# A nanobody against replication factor A protein 3

The binder covers a surface of replication factor A protein 3, from Petrosaviidae, where a helix lies beside strands and loops. Aromatic and aliphatic side chains form a hydrophobic patch there, bordered by charged residues.

Target sequence: MDTSSPAAIVNGEILNKFVGRRVRTVVQVQRNEGGMVFGQSTDGHQLTIKSAMDIPVSHFMEVYGIAEHNQTIRAEVCTDFGPNFDAKAFDGLCKLANDKFKHLFL

Starting nanobody (VHH): ELQLVESGGGLVQAGGSLTVSCAASGFTDNSSIMHWSRQAPGKERELVATILSNVFTLYADTVKGRFTISRDNAKNTLYLQMNSLKPEDTAMYYCARIDADDLDVEYWGQGTQVTVSG

Predicted structure:
């Protein structure tokens, strides 16, 4: 694990490529259950967030934590972004961060 | 319609610092993906730094630790603080908005020249 680098910015589509690594992502909360949050990633995947705090249903939550198997993240920090967040822009940022456009022009 | 105007470029000695600015008009959405790119003579344009929501920032490996992107949503202005400048940072610097759907880079204006002398 590279502790000198920022966490990778990911969405649900690419989360499985980062198992064991520190990630940052955003989920919209669907259900809270005893220290776990079940939510939808900005690109529509179902994610499970362990060690999460209670966040109101329909709010967006930023999650900083360790990616695990089965679309799961063990949270280190959770932040309530409230009910309004531009999920589409976040997905675009994920593509830029991890993918096709590292070299410029798009 | 979007209009982006870069400014603040100039001549600076290696090791020095400079901040470039980009004034944006024609949109009020503070959740847009904004970026700085640069192009040196004879080279391809490269992405330098990207920002979303003043929370998510990305940097090219060549500028990590030296450059800082930020935005002031009240002034609708994007900034790039460049520290520890090197001659290799010499380029025309452009700001742009990235379309989240197709990741096209919109390119508005002439850019601002940064020249780092040795």
């Amino acid at each position: 694990m590279d502790t000198s680098s920022p966490a990778a910015i990911v969405n649900g589509e690419i989360l499985n490529k980062f198992v064991g690594r520190r990630v940052r992502t955003v989920v919209q909360v669907q259900r809270n259950e005893g220290g776990m949050v079940f939510g939808q990633s900005t690109d529509g995947h179902q994610l499970t967030i362990k060690s999460a705090m209670d966040i109101p249903v329909s709010h967006f939550m930023e999650v900083y934590g360790i990616a695990e198997h089965n679309q799961t993240i063990r949270a280190e920090v959770c932040t309530d972004f409230g009910p309004n967040f531009d999920a589409k822009a976040f997905d675009g940022l994920c593509k830029l961060a991890n993918d096709k456009f590292k070299h410029l022009f798009l | 319609e979007l209009q982006l105007v870069e400014s603040g470029g100039g001549l600076v000695q290696a090791g020095g610092s400079l901040t470039v600015s980009c004034a944006a008009s024609g949109f009020t959405d503070n959740s847009s993906i904004m970026h700085w790119s640069r192009q040196a003579p004879g080279k391809e344009r490269e992405l330098v730094a990207t920002i979303l929501s003043n929370v998510f920032t990305l940097y090219a490996d060549t500028v990590k630790g030296r450059f800082t992107i930020s935005r002031d949503n009240a002034k609708n202005t994007l900034y790039l603080q460049m520290n520890s400048l090197k001659p290799e940072d010499t380029a025309m610097y452009y700001c742009a908005r990235i379309d989240a759907d197709d990741l096209d880079v919109e390119y508005w204006g002439q850019g601002t020249q940064v020249t780092v002398s040795g």

Nothing here comes from a measurement: all structures and effects on binding are predictions. Numbering runs sequentially along each chain and follows no antibody scheme.

At the start, the binder's CDR2 loop lies against target F81, F85, F90 and L93, next to R24. CDR1 meets target D86 and the helix at A89 and G92, while CDR3 follows that helix from K88 to K95. Each step modifies the current lead, meaning the best design so far.

## CDR2 and the neighbouring helix

Step 1 is V55G, in CDR2, and my guess is that it weakens binding. Binder V55 rests against target F81, and its backbone hydrogen-bonds to target R24. The glycine variant cannot be placed reliably, so its contacts are unknown. Glycine removes the side chain and loosens the backbone, and either could matter. The starting design remains the current lead.

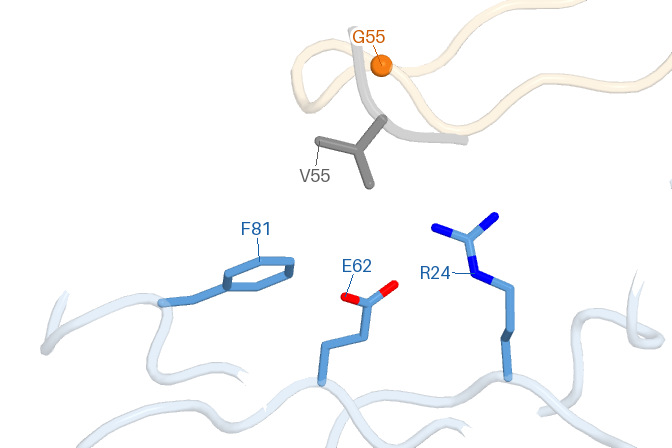
V55G laid onto the earlier pose, with the old side chain in gray, the new residue in orange and target R24, E62 and F81 in blue. Here and below, any dashes link polar atoms that lie close in one sampled model; the text follows the consensus of the predictions, so the two can differ.

If I33N in CDR1 and A100D in CDR3 are applied together, as in step 2, binding is predicted to stay flat. Binder residue 33 trades contact with target A89 and G92 for a hydrogen bond to D86. Binder residue 100, formerly against target K88 and A89, forms a backbone hydrogen bond with A89 but brings its negative charge near D86. The pose shifts, drawing CDR2 toward target F85 and away from L96 and A97. Gains and losses may cancel, and neither swap is kept.

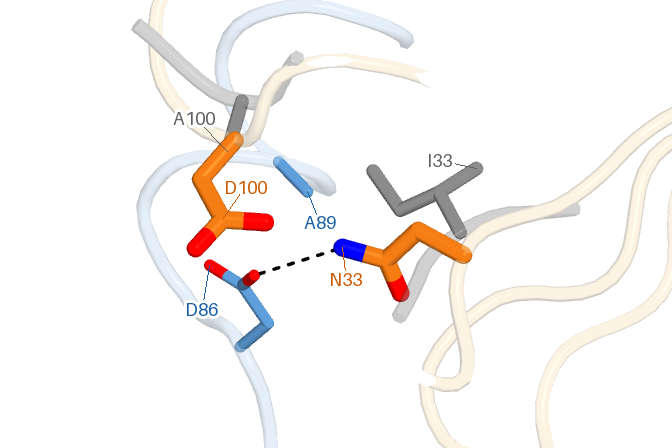
A100D and I33N beside target D86 and A89, with the old binder laid onto the new pose.

Judged against the current lead, the CDR2 pair of step 3, F56Q and T57Q, confers greatly diminished predicted binding. Binder F56 nestles among target I9, R24, V26, E62, F81, F85, F90 and L93, whereas T57 only grazes I9. No dependable bound arrangement emerges for the variant. A polar amide in that oily pocket is the likelier culprit, though this step cannot separate the swaps. Both are dropped.

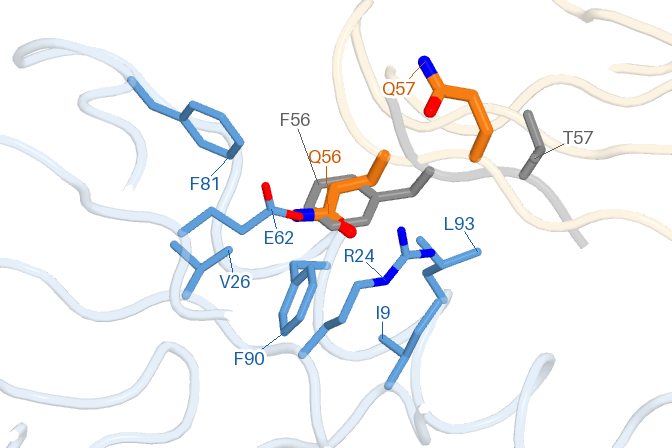
F56Q and T57Q with target I9, R24, V26, E62, F81, F90 and L93.

In this model, step 4's L52V appears to leave the binder better at binding the target. The CDR2 leucine touches target A89, F90 and L93, while the shorter valine touches F85 and A89. Binder S53 and V55 now reach target F85, and S53 hydrogen-bonds to the backbone of target D86. Contacts with target G92 and L96 and the backbone bond to R24 are lost. I infer that less bulk lets the loop settle more comfortably. L52V is carried forward.

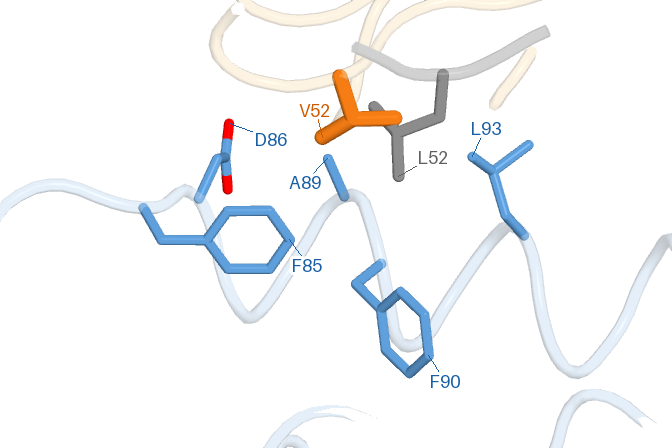
L52V among target F85, D86, A89, F90 and L93.

## The charged rim and the pocket within it

Predicted binding after step 5, S32R in CDR1 with D101S in CDR3: unchanged, tentatively. Binder S32 hydrogen-bonds to target D86, which arginine only brushes despite its opposite charge. At binder position 101, a salt bridge to target K88 becomes a hydrogen bond. These polar contacts seem adaptable, perhaps because water competes for them. The current lead stands.

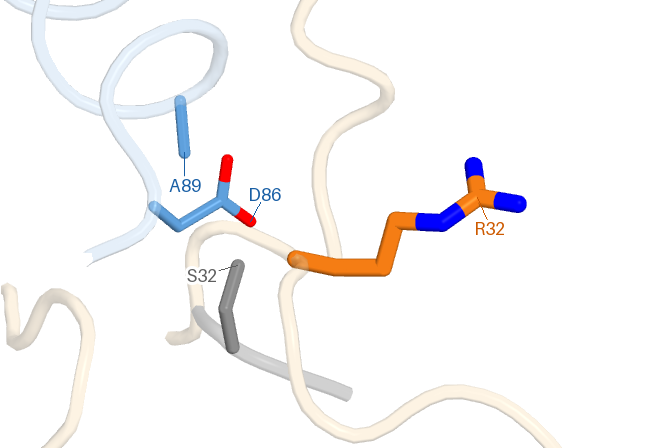
S32R near target D86 and A89.

Step 6 is L58R, which I expect to weaken binding severely. In the current lead, this CDR2 leucine leans on target I9. With arginine, the model finds no trustworthy placement for the binder. Target R24 is nearby, so repulsion between long, positive side chains is a plausible cause. The swap is discarded.

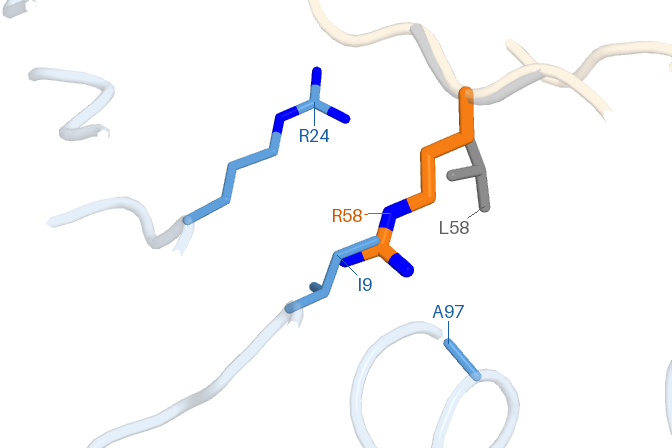
L58R laid onto the earlier pose, with target I9, R24 and A97.

If F56Q alone is applied, in step 7, predicted binding goes down sharply. The binder's ring sits among target I9, R24, V26, F81, F85 and F90, and the glutamine variant again lacks a reliable pose. This swap therefore does harm without T57Q, probably because burying an amide costs it its hydrogen bonds to water. F56 stays.

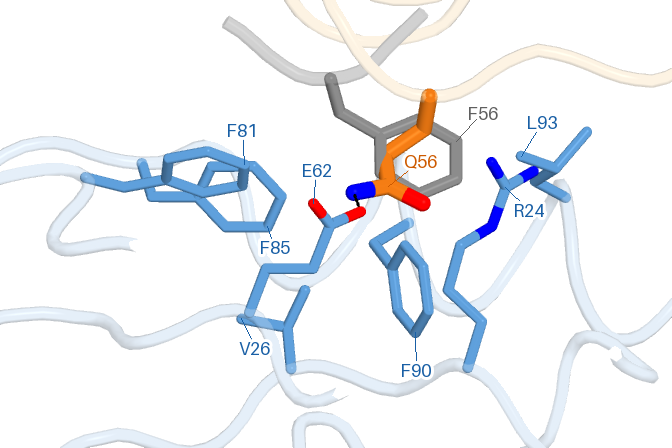
F56Q amid target R24, V26, E62, F81, F85, F90 and L93.

Judged against the current lead, N30D in step 8 confers greatly improved predicted binding. Neither asparagine nor aspartate at this CDR1 position keeps a stable contact with the target. Elsewhere, binder I33 gains target G92, binder V52 gains target F90, and L47 of the binder's framework reaches target L104. An indirect effect on loop shape is possible, but local contacts do not explain the gain. N30D joins L52V in the current lead.

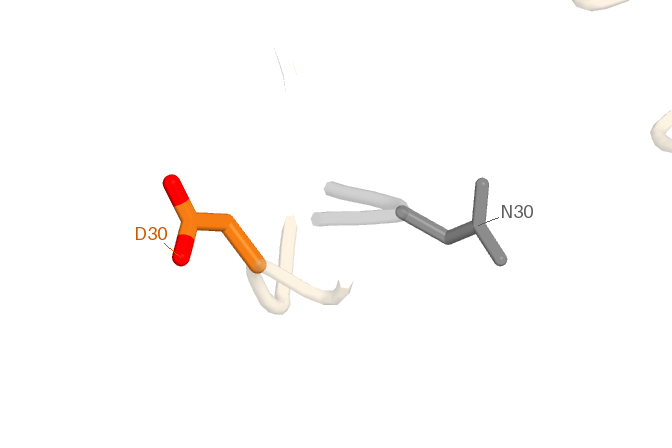
N30D with the old binder laid onto the new pose and no target residue close enough to draw.

## The start of the helix and the loop before it

In this model, step 9's A100Q appears to leave the binder much worse at binding the target. The CDR3 alanine fits against target K88 and A89, and glutamine keeps only A89. In CDR1, I33 loses target G92 and L93, and the hydrogen bond to target D86 passes from binder S31 to S32. The longer side chain may push the binder off the helix, although the shorter aspartate is tolerated alongside I33N in step 2. Alanine is retained.

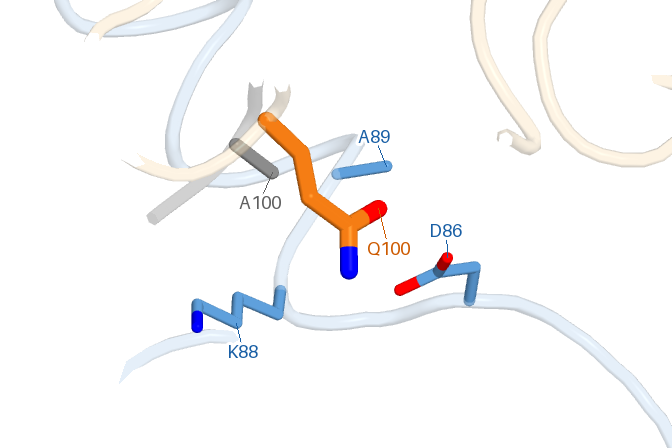
A100Q beside target D86, K88 and A89.

Predicted binding after step 10, V55F: about the same, tentatively. Phenylalanine at this CDR2 position meets target F81 and F85, just as valine does. Taken with the glycine result, this suggests that a hydrophobic side chain helps here but extra bulk adds little. The current lead keeps valine.

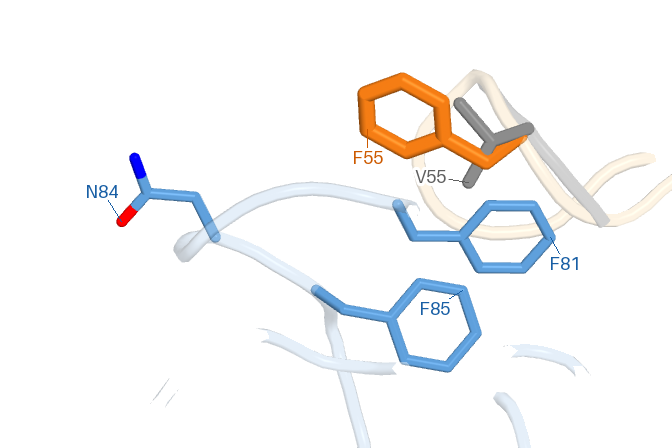
V55F next to target F81, N84 and F85.

For step 11, my guess is that S53G leaves binding unchanged. The CDR2 serine lies against target F85 and hydrogen-bonds to the backbone of D86, while glycine only skims both. That bond seems to be worth little on balance, a reminder that a visible contact need not be an important one. The swap is not adopted.

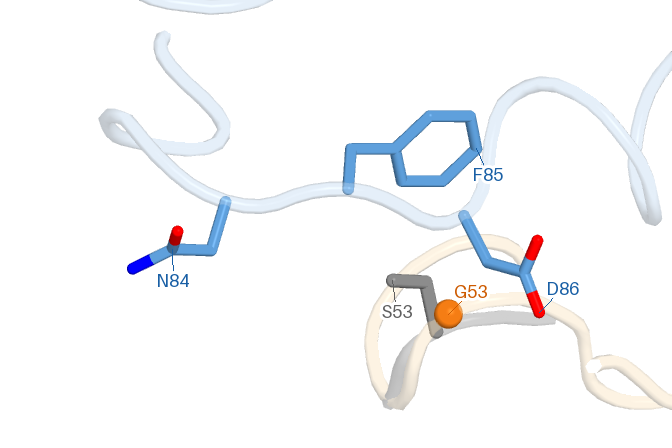
S53G alongside target N84, F85 and D86.

If S31R is applied to CDR1, in step 12, binding is expected to fall steeply. Binder S31 hydrogen-bonds to target D86, whereas arginine touches that residue without forming a salt bridge. Binder I33 also loses target G92, and binder V52 loses target F90 and L93. The bulky side chain probably disturbs the neighbouring hydrophobic fit, and opposite charge does not compensate. S31 remains.

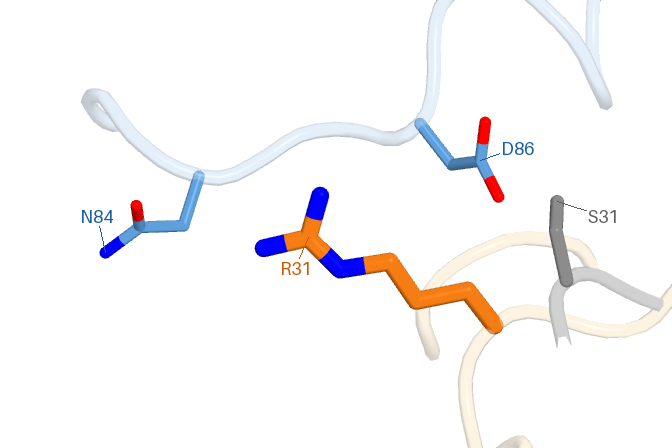
S31R near target N84 and D86, with the old binder laid onto the new pose.

## The hydrophobic patch and its flanks

Judged against the current lead, F56V in step 13 confers no clear change in predicted binding. Valine holds on to target F81, F85 and F90 but gives up the ring's contacts with I9, R24, V26 and L93. Binder I33 picks up target L96, and binder V52 loses target F85. Beside the glutamine result, this suggests that nonpolar character matters more than filling the pocket completely. The current lead keeps F56.

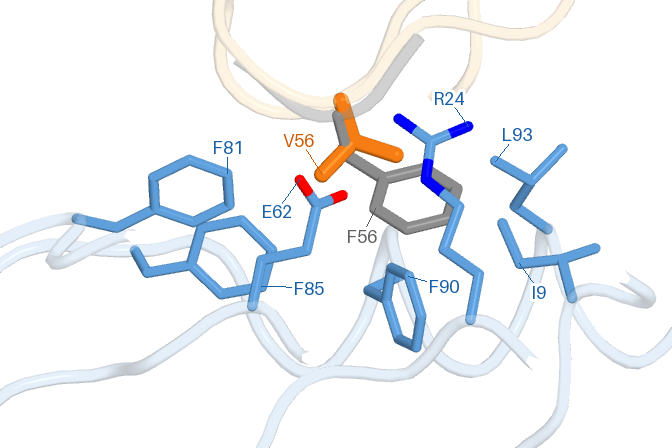
F56V with target I9, R24, E62, F81, F85, F90 and L93.

In this model, step 14's S32D and L58V appear to leave the binder better at binding the target. In CDR1, residue 32 makes only glancing contact with target D86 and A89, before and after. In CDR2, V58 keeps the leucine's contact with target I9 but not with F105, and binder V52 loses target F85. These contacts do not account for the improvement, and neither swap can be credited alone. Both are carried forward.

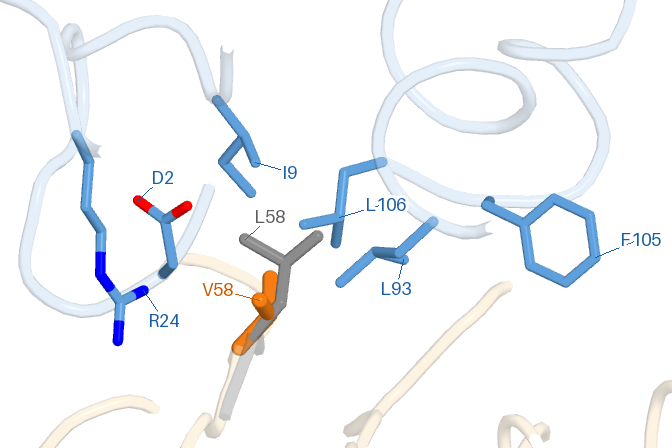
L58V among target D2, I9, R24, L93, F105 and L106.

Predicted binding after step 15, V52L: strongly reduced, tentatively. Restoring leucine adds target F85 to the valine's contacts with A89, F90 and L93. However, binder I33, S53 and V58 lose their packing against target G92, D86 and I9, respectively. In agreement with step 4, the larger residue seems to make its contacts at its neighbours' expense. Valine stays.

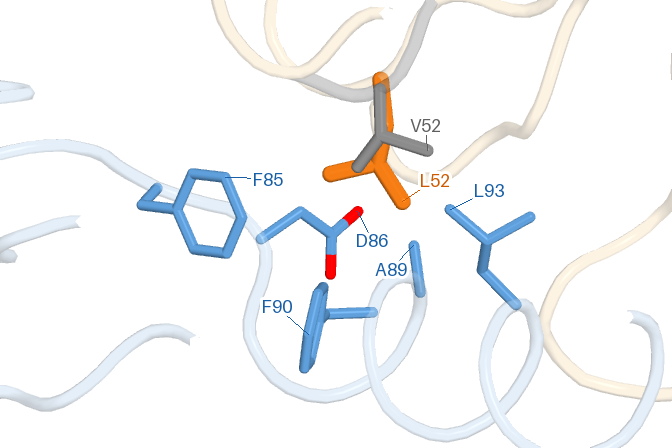
V52L against target F85, D86, A89, F90 and L93.

Step 16 combines V58D in CDR2 with I98T in CDR3, and I expect binding to be unchanged. Binder D58 still touches target I9 and adds a salt bridge to R24, consistent with the repulsion proposed for arginine here. Binder T98 retains little of isoleucine's contact with target L96, while binder T50 gains target L93. The salt bridge may offset lost hydrophobic contact. Neither swap is kept.

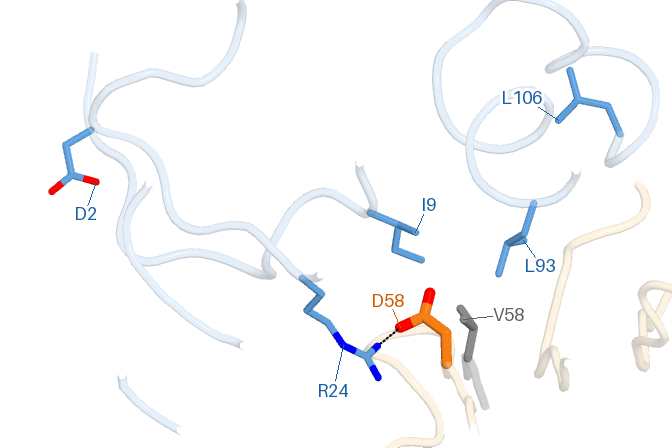
V58D with target D2, I9, R24, L93 and L106.

If D32E and F56Y are applied, in step 17, computed binding goes down by a wide margin. Binder residue 32 stays at the fringe of target D86 and A89. Binder Y56 keeps most of the pocket contacts and hydrogen-bonds to target R24 but loses I9, and binder I33 loses target L93. The added hydroxyl may suit the pocket poorly, though the glutamate could also be responsible. Both are dropped.

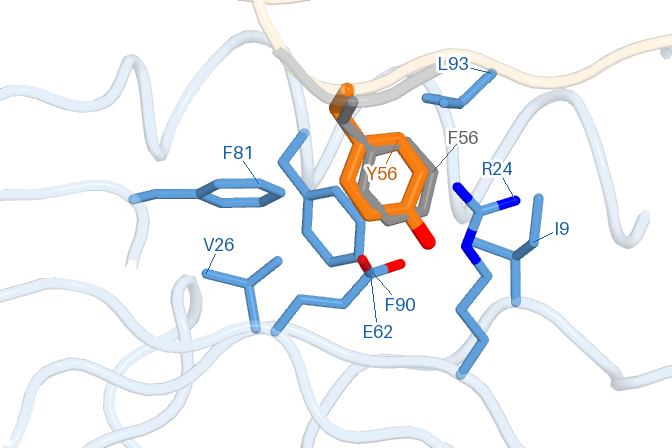
F56Y amid target I9, R24, V26, E62, F81, F90 and L93.

Judged against the current lead, D30K in step 18 confers no evident change in predicted binding. The CDR1 aspartate now grazes target D86, whereas lysine has no lasting contact, and binder L47 loses target F105. Since charge reversal is tolerated, negative charge is unlikely to explain step 8. Removing asparagine may be what counts. D30 is retained.

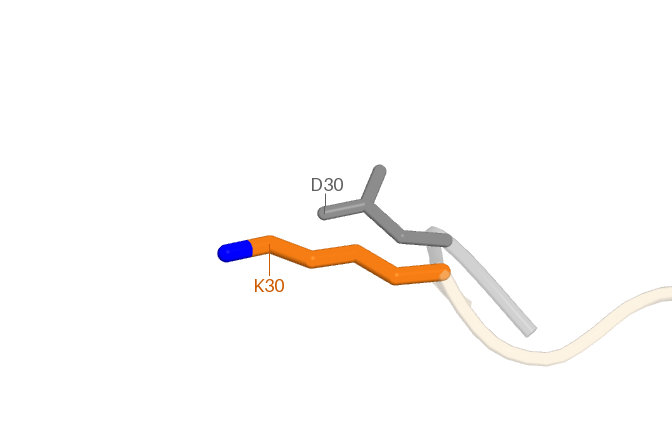
D30K, with no target residue near enough to be drawn.

## The interface as a whole

The best design is that of step 14, carrying N30D, S32D, L52V and L58V. Its predicted binding is far better than that of the start, and its interface is modelled with confidence.

Final sequence: ELQLVESGGGLVQAGGSLTVSCAASGFTDDSDIMHWSRQAPGKERELVATIVSNVFTVYADTVKGRFTISRDNAKNTLYLQMNSLKPEDTAMYYCARIDADDLDVEYWGQGTQVTVSG

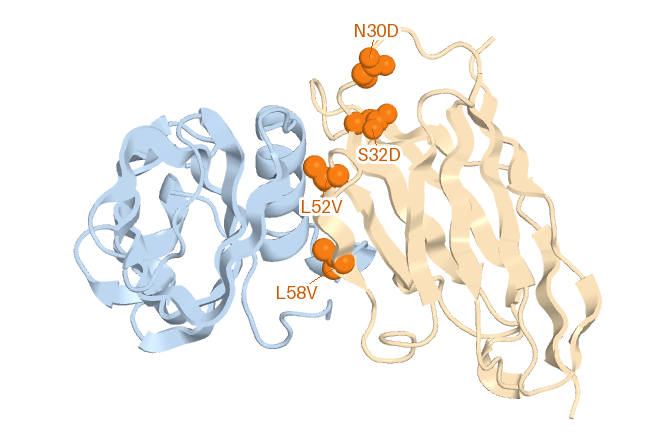
The whole final complex, with the target pale blue, the binder pale orange and the side chains that differ from the start as orange spheres.

The predictions favor a binder whose CDR2 carries the interface on the hydrophobic patch around target F81, F85, F90 and L93. Binder position 56 needs a nonpolar side chain, with phenylalanine and valine both serving. Position 55 accepts the same pair, and position 52 prefers valine to leucine. At binder position 58, near target I9 and R24, valine and aspartate both appear acceptable, though each is tested only with another swap.

Around this core, the predictions favor small residues at binder position 31, facing target D86, and at position 100, facing target K88 and A89. Binder position 30 does better with aspartate than asparagine, and lysine does about as well as aspartate, for reasons the contacts leave open. The side-chain hydrogen bond of binder S53 and the salt bridge of binder D101 look negotiable.

In the binder, the predictions argue against glutamine at 56 or 100, arginine at 31 or 58, glycine at 55, leucine at 52, and the combination of E32 with Y56.